The target is an ASCH domain-containing protein from Actinomycetes.

Target sequence: MTFDSQKPPQSAVRVMHLRRPYLDLVASGAKTVEVRVTYPNRRDLAPGQLIRFQAEGAHVLTRVTRVSRYASFEEMLDHEDVAAISGVPESREELLTAIRSIYDETKESLGVITLEVHVVTSES

Starting binder sequence: QVITADDVVRQFRSIRTVQDADDFIDVLNQFARQSPRSAARLAREFRRRTSRRRLRELRRLLRRIARNNPADSALGRFARALLRYLQ

The predicted pose of the binder on its target:
Amino acid sequence: MTFDSQKPPQSAVRVMHLRRPYLDLVASGAKTVEVRVTYPNRRDLAPGQLIRFQAEGAHVLTRVTRVSRYASFEEMLDHEDVAAISGVPESREELLTAIRSIYDETKESLGVITLEVHVVTSES
Amino acid sequence: QVITADDVVRQFRSIRTVQDADDFIDVLNQFARQSPRSAARLAREFRRRTSRRRLRELRRLLRRIARNNPADSALGRFARALLRYLQ
Repeated sequence: MTFDSQKPPQSAVRVMHLRRPYLDLVASGAKTVEVRVTYPNRRDLAPGQLIRFQAEGAHVLTRVTRVSRYASFEEMLDHEDVAAISGVPESREELLTAIRSIYDETKESLGVITLEVHVVTSES
Repeated sequence: QVITADDVVRQFRSIRTVQDADDFIDVLNQFARQSPRSAARLAREFRRRTSRRRLRELRRLLRRIARNNPADSALGRFARALLRYLQ
């Protein structure tokens, strides 16, 4: 029983809610990059962090492999693959429109954070 | 780093979309894990800074959180405690 030393912030599992269609895309590996805005609780996210994405009736455990930060969604899309974010066929403009329907200008101004993740099999 | 009650209240007041609500659930979870005995203090801050109408919205959201999280989880316990103090 060694995981108690892993309760410190870096090794603790962080839960992030993700709507079921997107959670399914993460679980399948089609979506490898999640986009959020930089609230205070996200300033300490770093590679190695375990994230359990959660929806009603489902979850998937992942590990962060990269954290990137941008000033805007447009800047983010200059550096990120649309396919990695969307997990489905989608143009840059379609994705930008969708993201901006989720996060308004006030939220975008907080800063943009991307998390590259890979699924970790939770072996019990 | 340290999530304050002010951070939680500010983020609640900024909710406009479903994603904002999901992001709020995540910060509430972090606060609950960091400060599991602070539900009364957080409730007082909400009452001080939040209209009656928005408090009804907050209670509705907390009931959803409680339904979706086991009573023995940090978030489930905290949501239930916060509801009790907001009654």

Everything below is computed rather than measured: a structure prediction model supplies the poses, and its score for the interface, not an assay, decides how each mutant fares.

Is the p.Asp26Glu mutant predicted to be a better binder than the baseline, meaning the best design so far, which here is the starting design? No, it is predicted to be far worse. Asp26 sits in the binder's second helix. In the baseline its side chain hydrogen-bonds to both the backbone and the side chain of the target's His17, rests against Met16 and His17, and forms a salt bridge with Arg36. Glu26 keeps the negative charge but turns to other partners, a salt bridge with Arg42 and a hydrogen bond to Asn41. Elsewhere, the binder's Thr17 loses its hydrogen bond to the backbone of Ile102. The likely reason is size: the longer side chain doesn't fit the place that Asp fills beside His17. The baseline stays as it was.

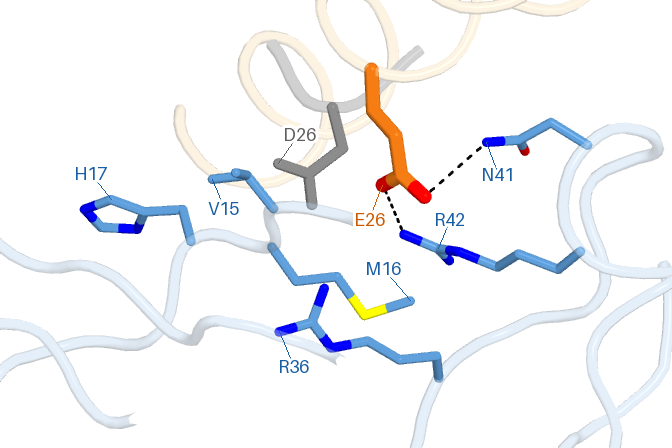
Close-up of p.Asp26Glu, with the old side chain in gray, the new one in orange and target residues, including His17, Arg36, Asn41 and Arg42, in blue. The close-ups each come from a single predicted structure, whose polar contacts are dashed; the description keeps to bonds found in a majority of the models.

Determine whether the p.Asp20Phe mutant retains, exceeds or falls short of the baseline's predicted binding. It falls far short. Asp20, near the start of helix 2, makes a salt bridge with the target's Lys107 in the baseline. With Phe there, the model no longer settles on a reliable placement of the binder, so no new contact can be read. Phe has no charge to offer Lys107, which probably accounts for at least part of the loss. The substitution is not kept.

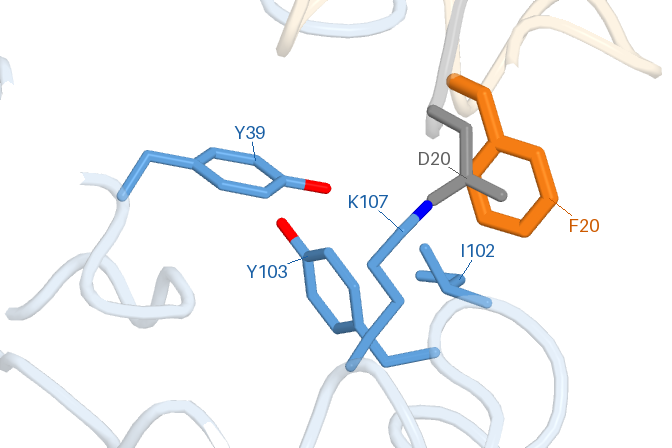
Close-up of p.Asp20Phe, with the target's Tyr39, Ile102, Tyr103 and Lys107 drawn.

What is the verdict on p.Asp26Phe, a second substitution at the helix 2 position already tested with Glu? Strongly detrimental, by prediction. The baseline's Asp26 holds His17 through hydrogen bonds and Arg36 through a salt bridge. Phe is large, aromatic and uncharged, so it can't replace that salt bridge, and the predicted complex loses its definition. Glu kept the charge and still failed, so charge alone seems not to be enough here. The baseline is unchanged.

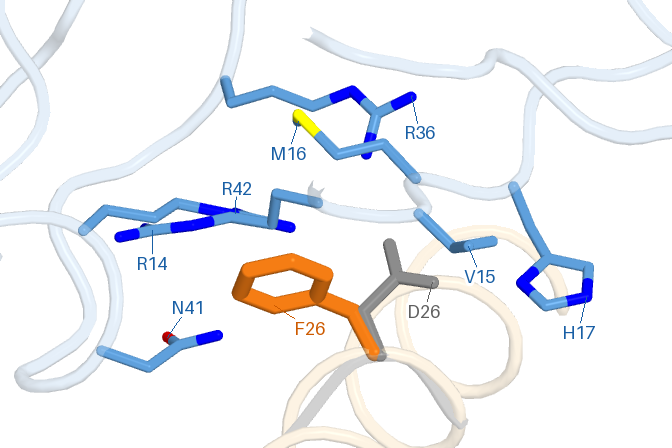
Close-up of p.Asp26Phe, laid onto the earlier design's pose, with target residues including Met16, His17 and Arg36 drawn.

Claim: the p.Asp26Ile mutant and the baseline bind the target about equally. True or false? False; the mutant is predicted to bind much worse. Ile is smaller than Phe and not aromatic, but it shares the same shortcoming: a hydrocarbon side chain can neither pair with Arg36 nor hydrogen-bond to His17. Once more the model gives no dependable interface to inspect. The inference is that this spot needs a polar, charged group, whatever the shape of the greasy one offered instead. Asp26 stays in the baseline.

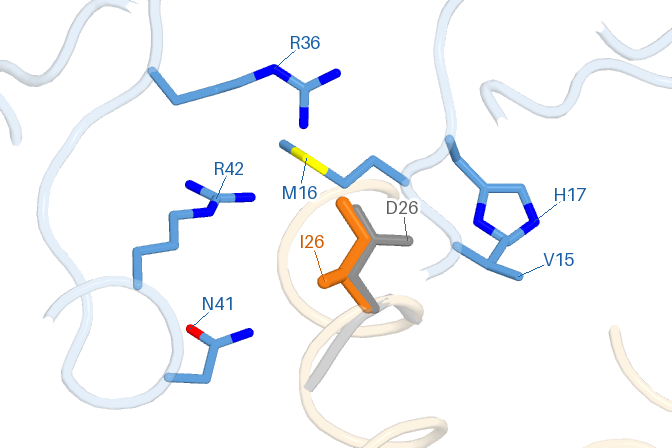
Close-up of p.Asp26Ile, laid onto the earlier design's pose, with target residues including His17, Arg36 and Arg42 drawn.

Does p.Asp23Phe compromise recognition of the target? Yes, recognition is predicted to be badly compromised. Asp23, also in helix 2, is among the busiest residues of the baseline. It forms salt bridges with the target's Arg36 and Arg42, hydrogen-bonds to Tyr103, and lies against Tyr39 and Arg42. Phe might suit the neighboring tyrosines, but it leaves two arginines without their negative partner, a plausible cause of the collapse. No trustworthy contacts remain to show what Phe does instead. The substitution is dropped.

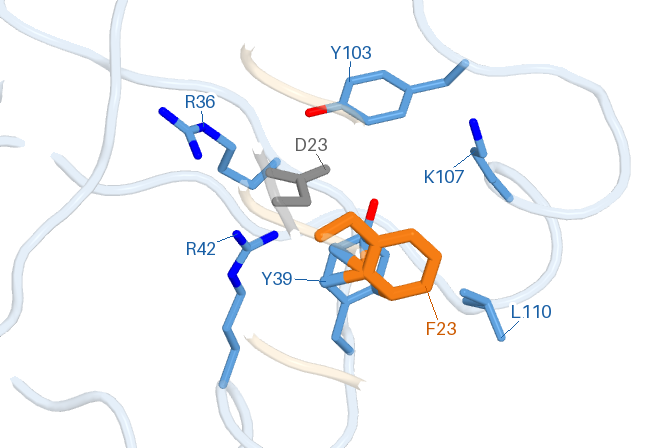
Close-up of p.Asp23Phe, with target residues including Arg36, Tyr39, Arg42 and Tyr103 drawn.

Is the p.Gln19Ser mutant predicted to be the better binder? No, it is predicted to be far worse. Gln19 is in helix 2, where its side chain lies against Ile102 and Tyr103 of the target. Ser is polar too, but much shorter, so it probably covers less of those two residues. The size of the drop is more than the loss of one such contact would obviously explain, and the model's uncertain placement of the mutant offers no further clue. The baseline keeps Gln19.

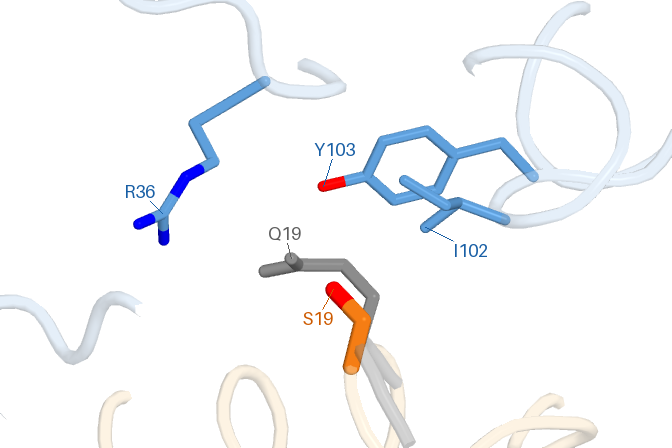
Close-up of p.Gln19Ser, with the target's Arg36, Ile102 and Tyr103 drawn.

Determine whether the p.Asp26Phe + p.Asn29His mutant retains, exceeds or falls short of the baseline's predicted binding. It falls far short. Both positions are in helix 2. Asp26 has the His17 and Arg36 contacts described above, while Asn29 only grazes the target's Val15. Since p.Asp26Phe alone is already predicted to be far worse, the pair's failure says little about His29: it shows only that His29 does not rescue the mutant. Neither substitution is carried forward.

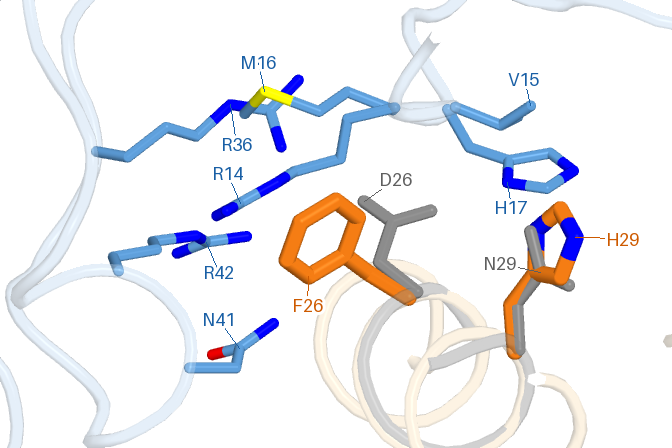
Close-up of p.Asp26Phe + p.Asn29His, laid onto the earlier design's pose, with target residues including Val15, His17 and Arg36 drawn.

What is the verdict on p.Asp22Glu? Detrimental, by prediction, though less severely than the mutants so far. Asp22 lies in helix 2 against the target's His17, and Glu22 stays against the same residue with the same charge. The recorded change is at a neighbor: the binder's Asp26 loses its salt bridge with Arg36. The extra length of Glu may disturb that pairing, but this is only an inference. The baseline retains Asp22.

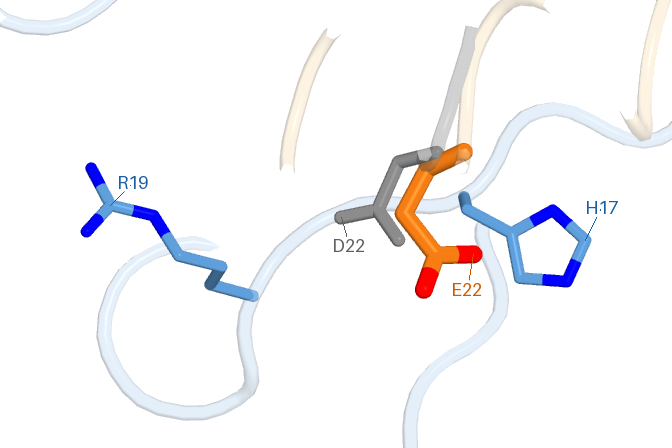
Close-up of p.Asp22Glu, with the target's His17 and Arg19 drawn.

Claim: the p.Gln11Ala mutant and the baseline bind the target about equally. True or false? False; the mutant is predicted to bind worse. Gln11, in helix 1, rests against the target's Tyr39, and the smaller Ala11 still does. The binder's Val27 even gains contact with Tyr39, but Gln30 loses its hydrogen bond to Asn41. Ala's small size probably makes for a thinner contact with the tyrosine ring. The mutant is set aside.

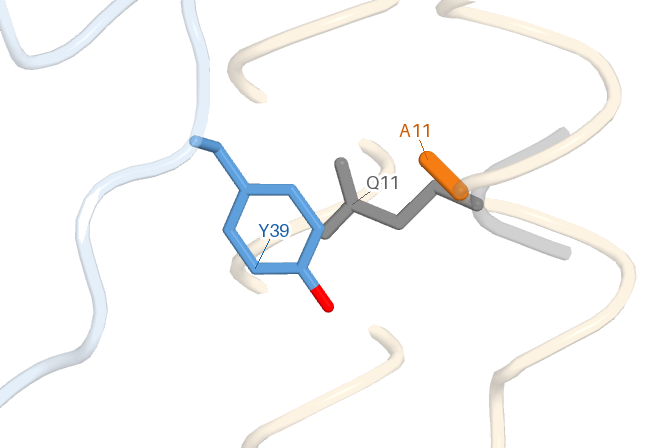
Close-up of p.Gln11Ala, with the target's Tyr39 drawn.

Does p.Gln11Asp compromise recognition of the target? Yes, recognition is predicted to be severely compromised. In the baseline, the neutral Gln11 sits against Tyr39. Asp is shorter and brings a negative charge, with no confidently modelled contact to show for it. Charge helps at several places in helix 2, where target arginines or a lysine are the partners, but here the baseline's partner is a tyrosine, which probably gives it little reward. Gln11 remains.

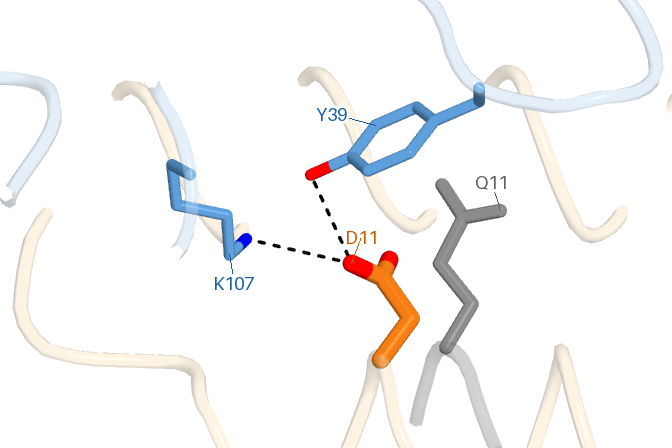
Close-up of p.Gln11Asp, with the target's Tyr39 and Lys107 drawn.

Is the p.Asp7Tyr + p.Val18Glu mutant predicted to be the better binder? No, it is predicted to be far worse. Asp7, in helix 1, lies against the target's Pro40; Val18, at the start of helix 2, has only marginal contact with Arg19. The mutant's interface is too uncertain to read. Tyr7 is much bulkier than Asp, and Glu18 adds a charge, but with both changed at once the result can't be assigned to either. Both are discarded, and the baseline stands.

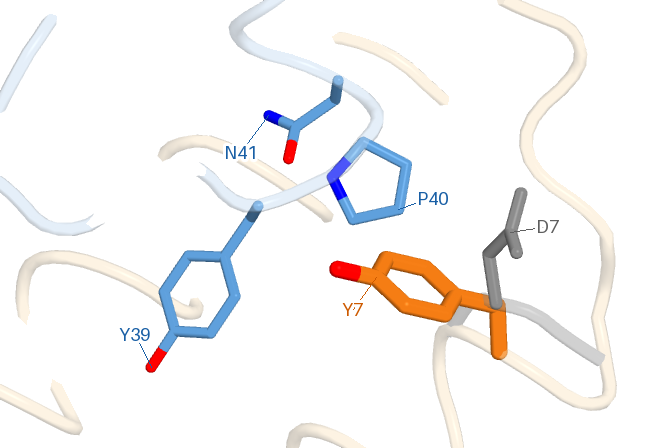
Close-up of p.Asp7Tyr, with the target's Tyr39, Pro40 and Asn41 drawn.

Determine whether the p.Gln11Ser mutant retains, exceeds or falls short of the baseline's predicted binding. It falls far short. This is the third substitution for the helix 1 residue that rests against Tyr39. Ser is about as small as Ala, yet Ala costs less by prediction, so size can't be the whole story. A short side chain that is also polar may be the poorer match for the tyrosine ring. The baseline still has Gln11.

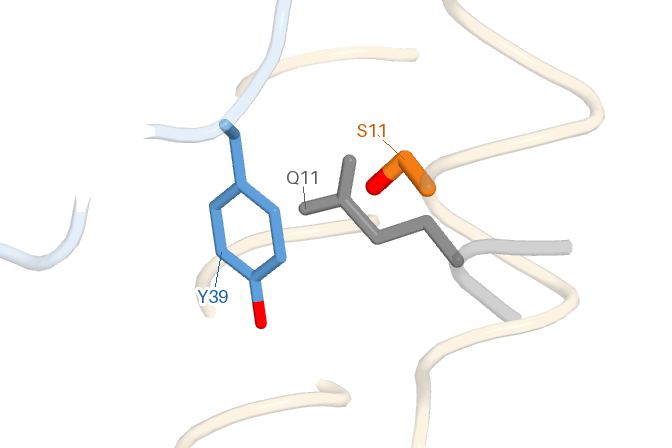
Close-up of p.Gln11Ser, with the target's Tyr39 drawn.

What is the verdict on p.Gln1Lys + p.Asp7Lys? Strongly detrimental, by prediction. Gln1, in the loop at the binder's start, has slight contact with Pro40 and Asp44, and Asp7 lies against Pro40 from helix 1. Two lysines make this edge of the binder markedly more positive, and the model loses its grip on the complex. Which lysine does the harm can't be told, and the baseline contacts don't explain so large a drop. Neither is kept.

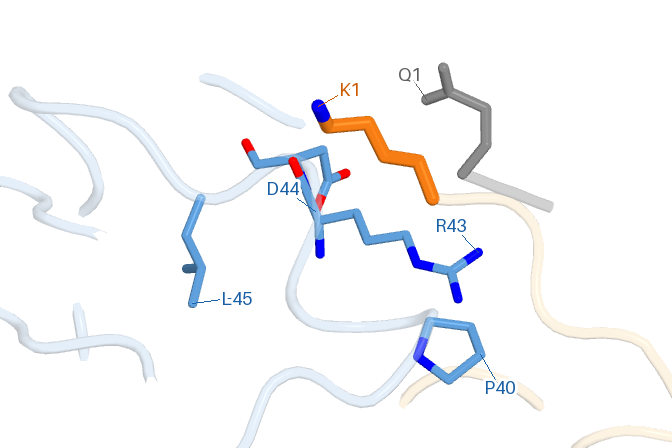
Close-up of p.Gln1Lys, laid onto the earlier design's pose, with the target's Pro40, Arg43, Asp44 and Leu45 drawn.

Claim: the p.Val18Glu + p.Asn29His mutant and the baseline bind the target about equally. True or false? False; the mutant is predicted to bind better. Both residues are in helix 2, and both had only marginal contacts. Glu18 now forms a salt bridge with the target's Arg19, a natural match of opposite charges, and His29 rests against Val15. The binder's Arg33 also gains a hydrogen bond to the backbone of Val13. Each substitution appeared earlier in a failed pair with a different partner, but never alone, so the credit belongs to the pair. Glu18 and His29 both enter the baseline.

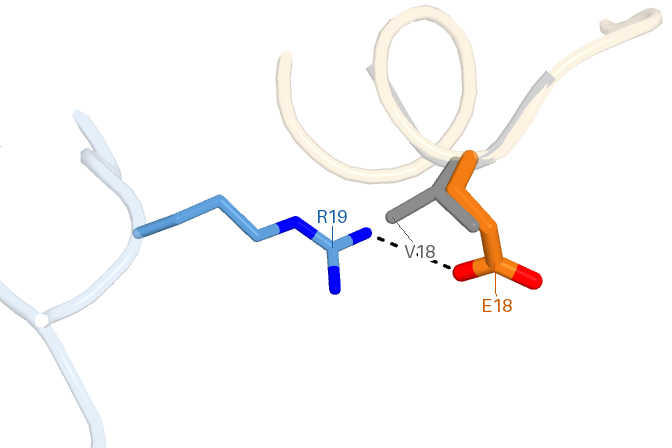
Close-up of p.Val18Glu, with the target's Arg19 drawn.

Does p.Asp22Leu, added to that new baseline, compromise recognition of the target? No, recognition is predicted to improve. In this baseline, Asp22 hydrogen-bonds to His17, lies against it, and forms a salt bridge with Arg19. Leu22 gives up the polar contacts but spreads over His17, Leu18 and Arg19. Asp7 regains contact with Pro40, while the backbone of Gln1 loses a hydrogen bond to Asp44. The gain probably comes from the broader nonpolar contact, especially with Leu18. Leu22 joins Glu18 and His29 in the baseline.

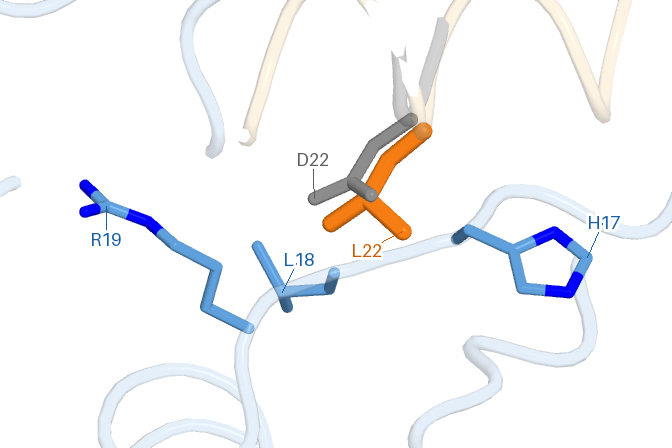
Close-up of p.Asp22Leu, with the target's His17, Leu18 and Arg19 drawn.

Is the p.Ile25Lys mutant predicted to be the better binder? No, it is predicted to be comparable. Ile25, in helix 2, rests against His17, and so does Lys25, whose long carbon chain can plausibly stand in for Ile. Around it, Asp23 gains contact with Tyr103 while Asp26 no longer lies against His17, changes that may roughly cancel. With no predicted gain, the baseline keeps Ile25.

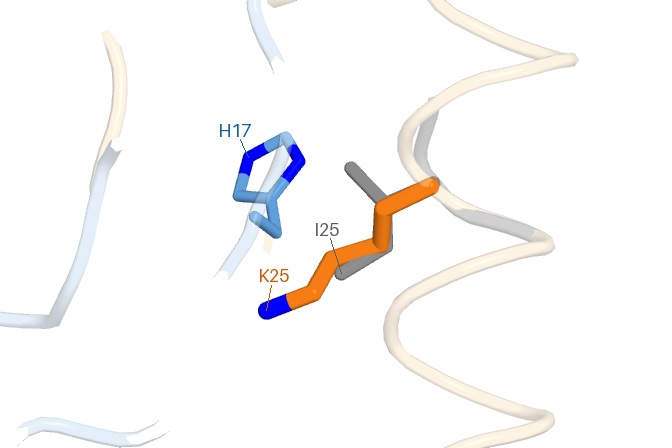
Close-up of p.Ile25Lys, with the target's His17 drawn.

Determine whether the p.Asp7Gln + p.Ala66Ile mutant retains, exceeds or falls short of the baseline's predicted binding. It retains it, at about the same level. Gln7, in helix 1, stays against Pro40 and adds a hydrogen bond to Asn41. Residue 66, in helix 4, has no lasting contact with the target as either Ala or Ile. The new hydrogen bond brings no overall predicted gain, and the contacts don't say why. Neither substitution is adopted.

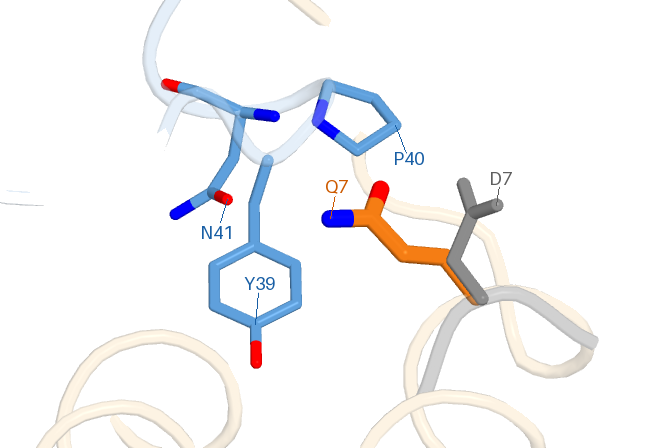
Close-up of p.Asp7Gln, with the target's Tyr39, Pro40 and Asn41 drawn.

Which design is best overall? It is the starting design with p.Val18Glu + p.Asp22Leu + p.Asn29His, predicted to bind far better than the start.

Final binder sequence: QVITADDVVRQFRSIRTEQDALDFIDVLHQFARQSPRSAARLAREFRRRTSRRRLRELRRLLRRIARNNPADSALGRFARALLRYLQ

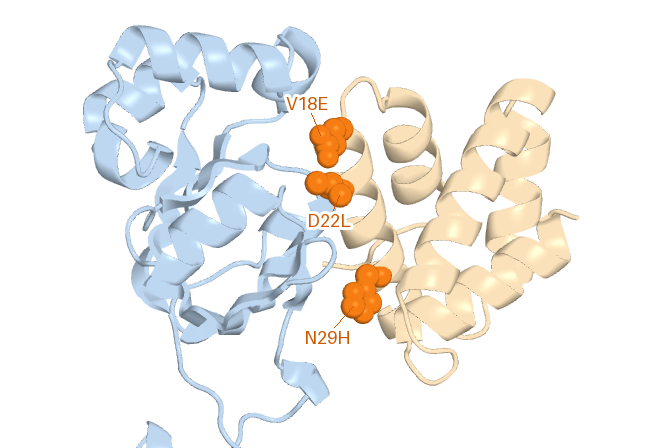
The whole final complex, with the target in pale blue, the binder in pale orange and the side chains that differ from the start as orange spheres.

What, then, does this target want from a binder? The predictions favor a second helix that carries most of the interface, with acids placed opposite the target's basic residues. Asp20 faces Lys107, Asp23 faces Arg36 and Arg42, and Asp26 joins Arg36 to His17. Phe is predicted to be ruinous at all three. Position 26 is the strictest, since Glu and Ile fail there too: it appears to need the charge and the short length of Asp together.

Acid is not the answer everywhere. At position 22, beside His17, Leu18 and Arg19, the predictions favor Leu over Asp, while Glu does worse than Asp in the starting design. Glu18 opposite Arg19 and His29 against Val15 are favored as a pair, with their separate shares unknown.

Two neutral glutamines are also worth keeping. Gln19 covers Ile102 and Tyr103, and Ser is a poor replacement. Gln11 lies against Tyr39, where Ala is predicted to cost something and Ser or Asp far more. Position 25 is more forgiving, accepting Ile or Lys against His17. Position 7, near Pro40, seems to tolerate Asp or Gln; Tyr and Lys appear only in failed pairs, so they call for caution rather than a firm rule.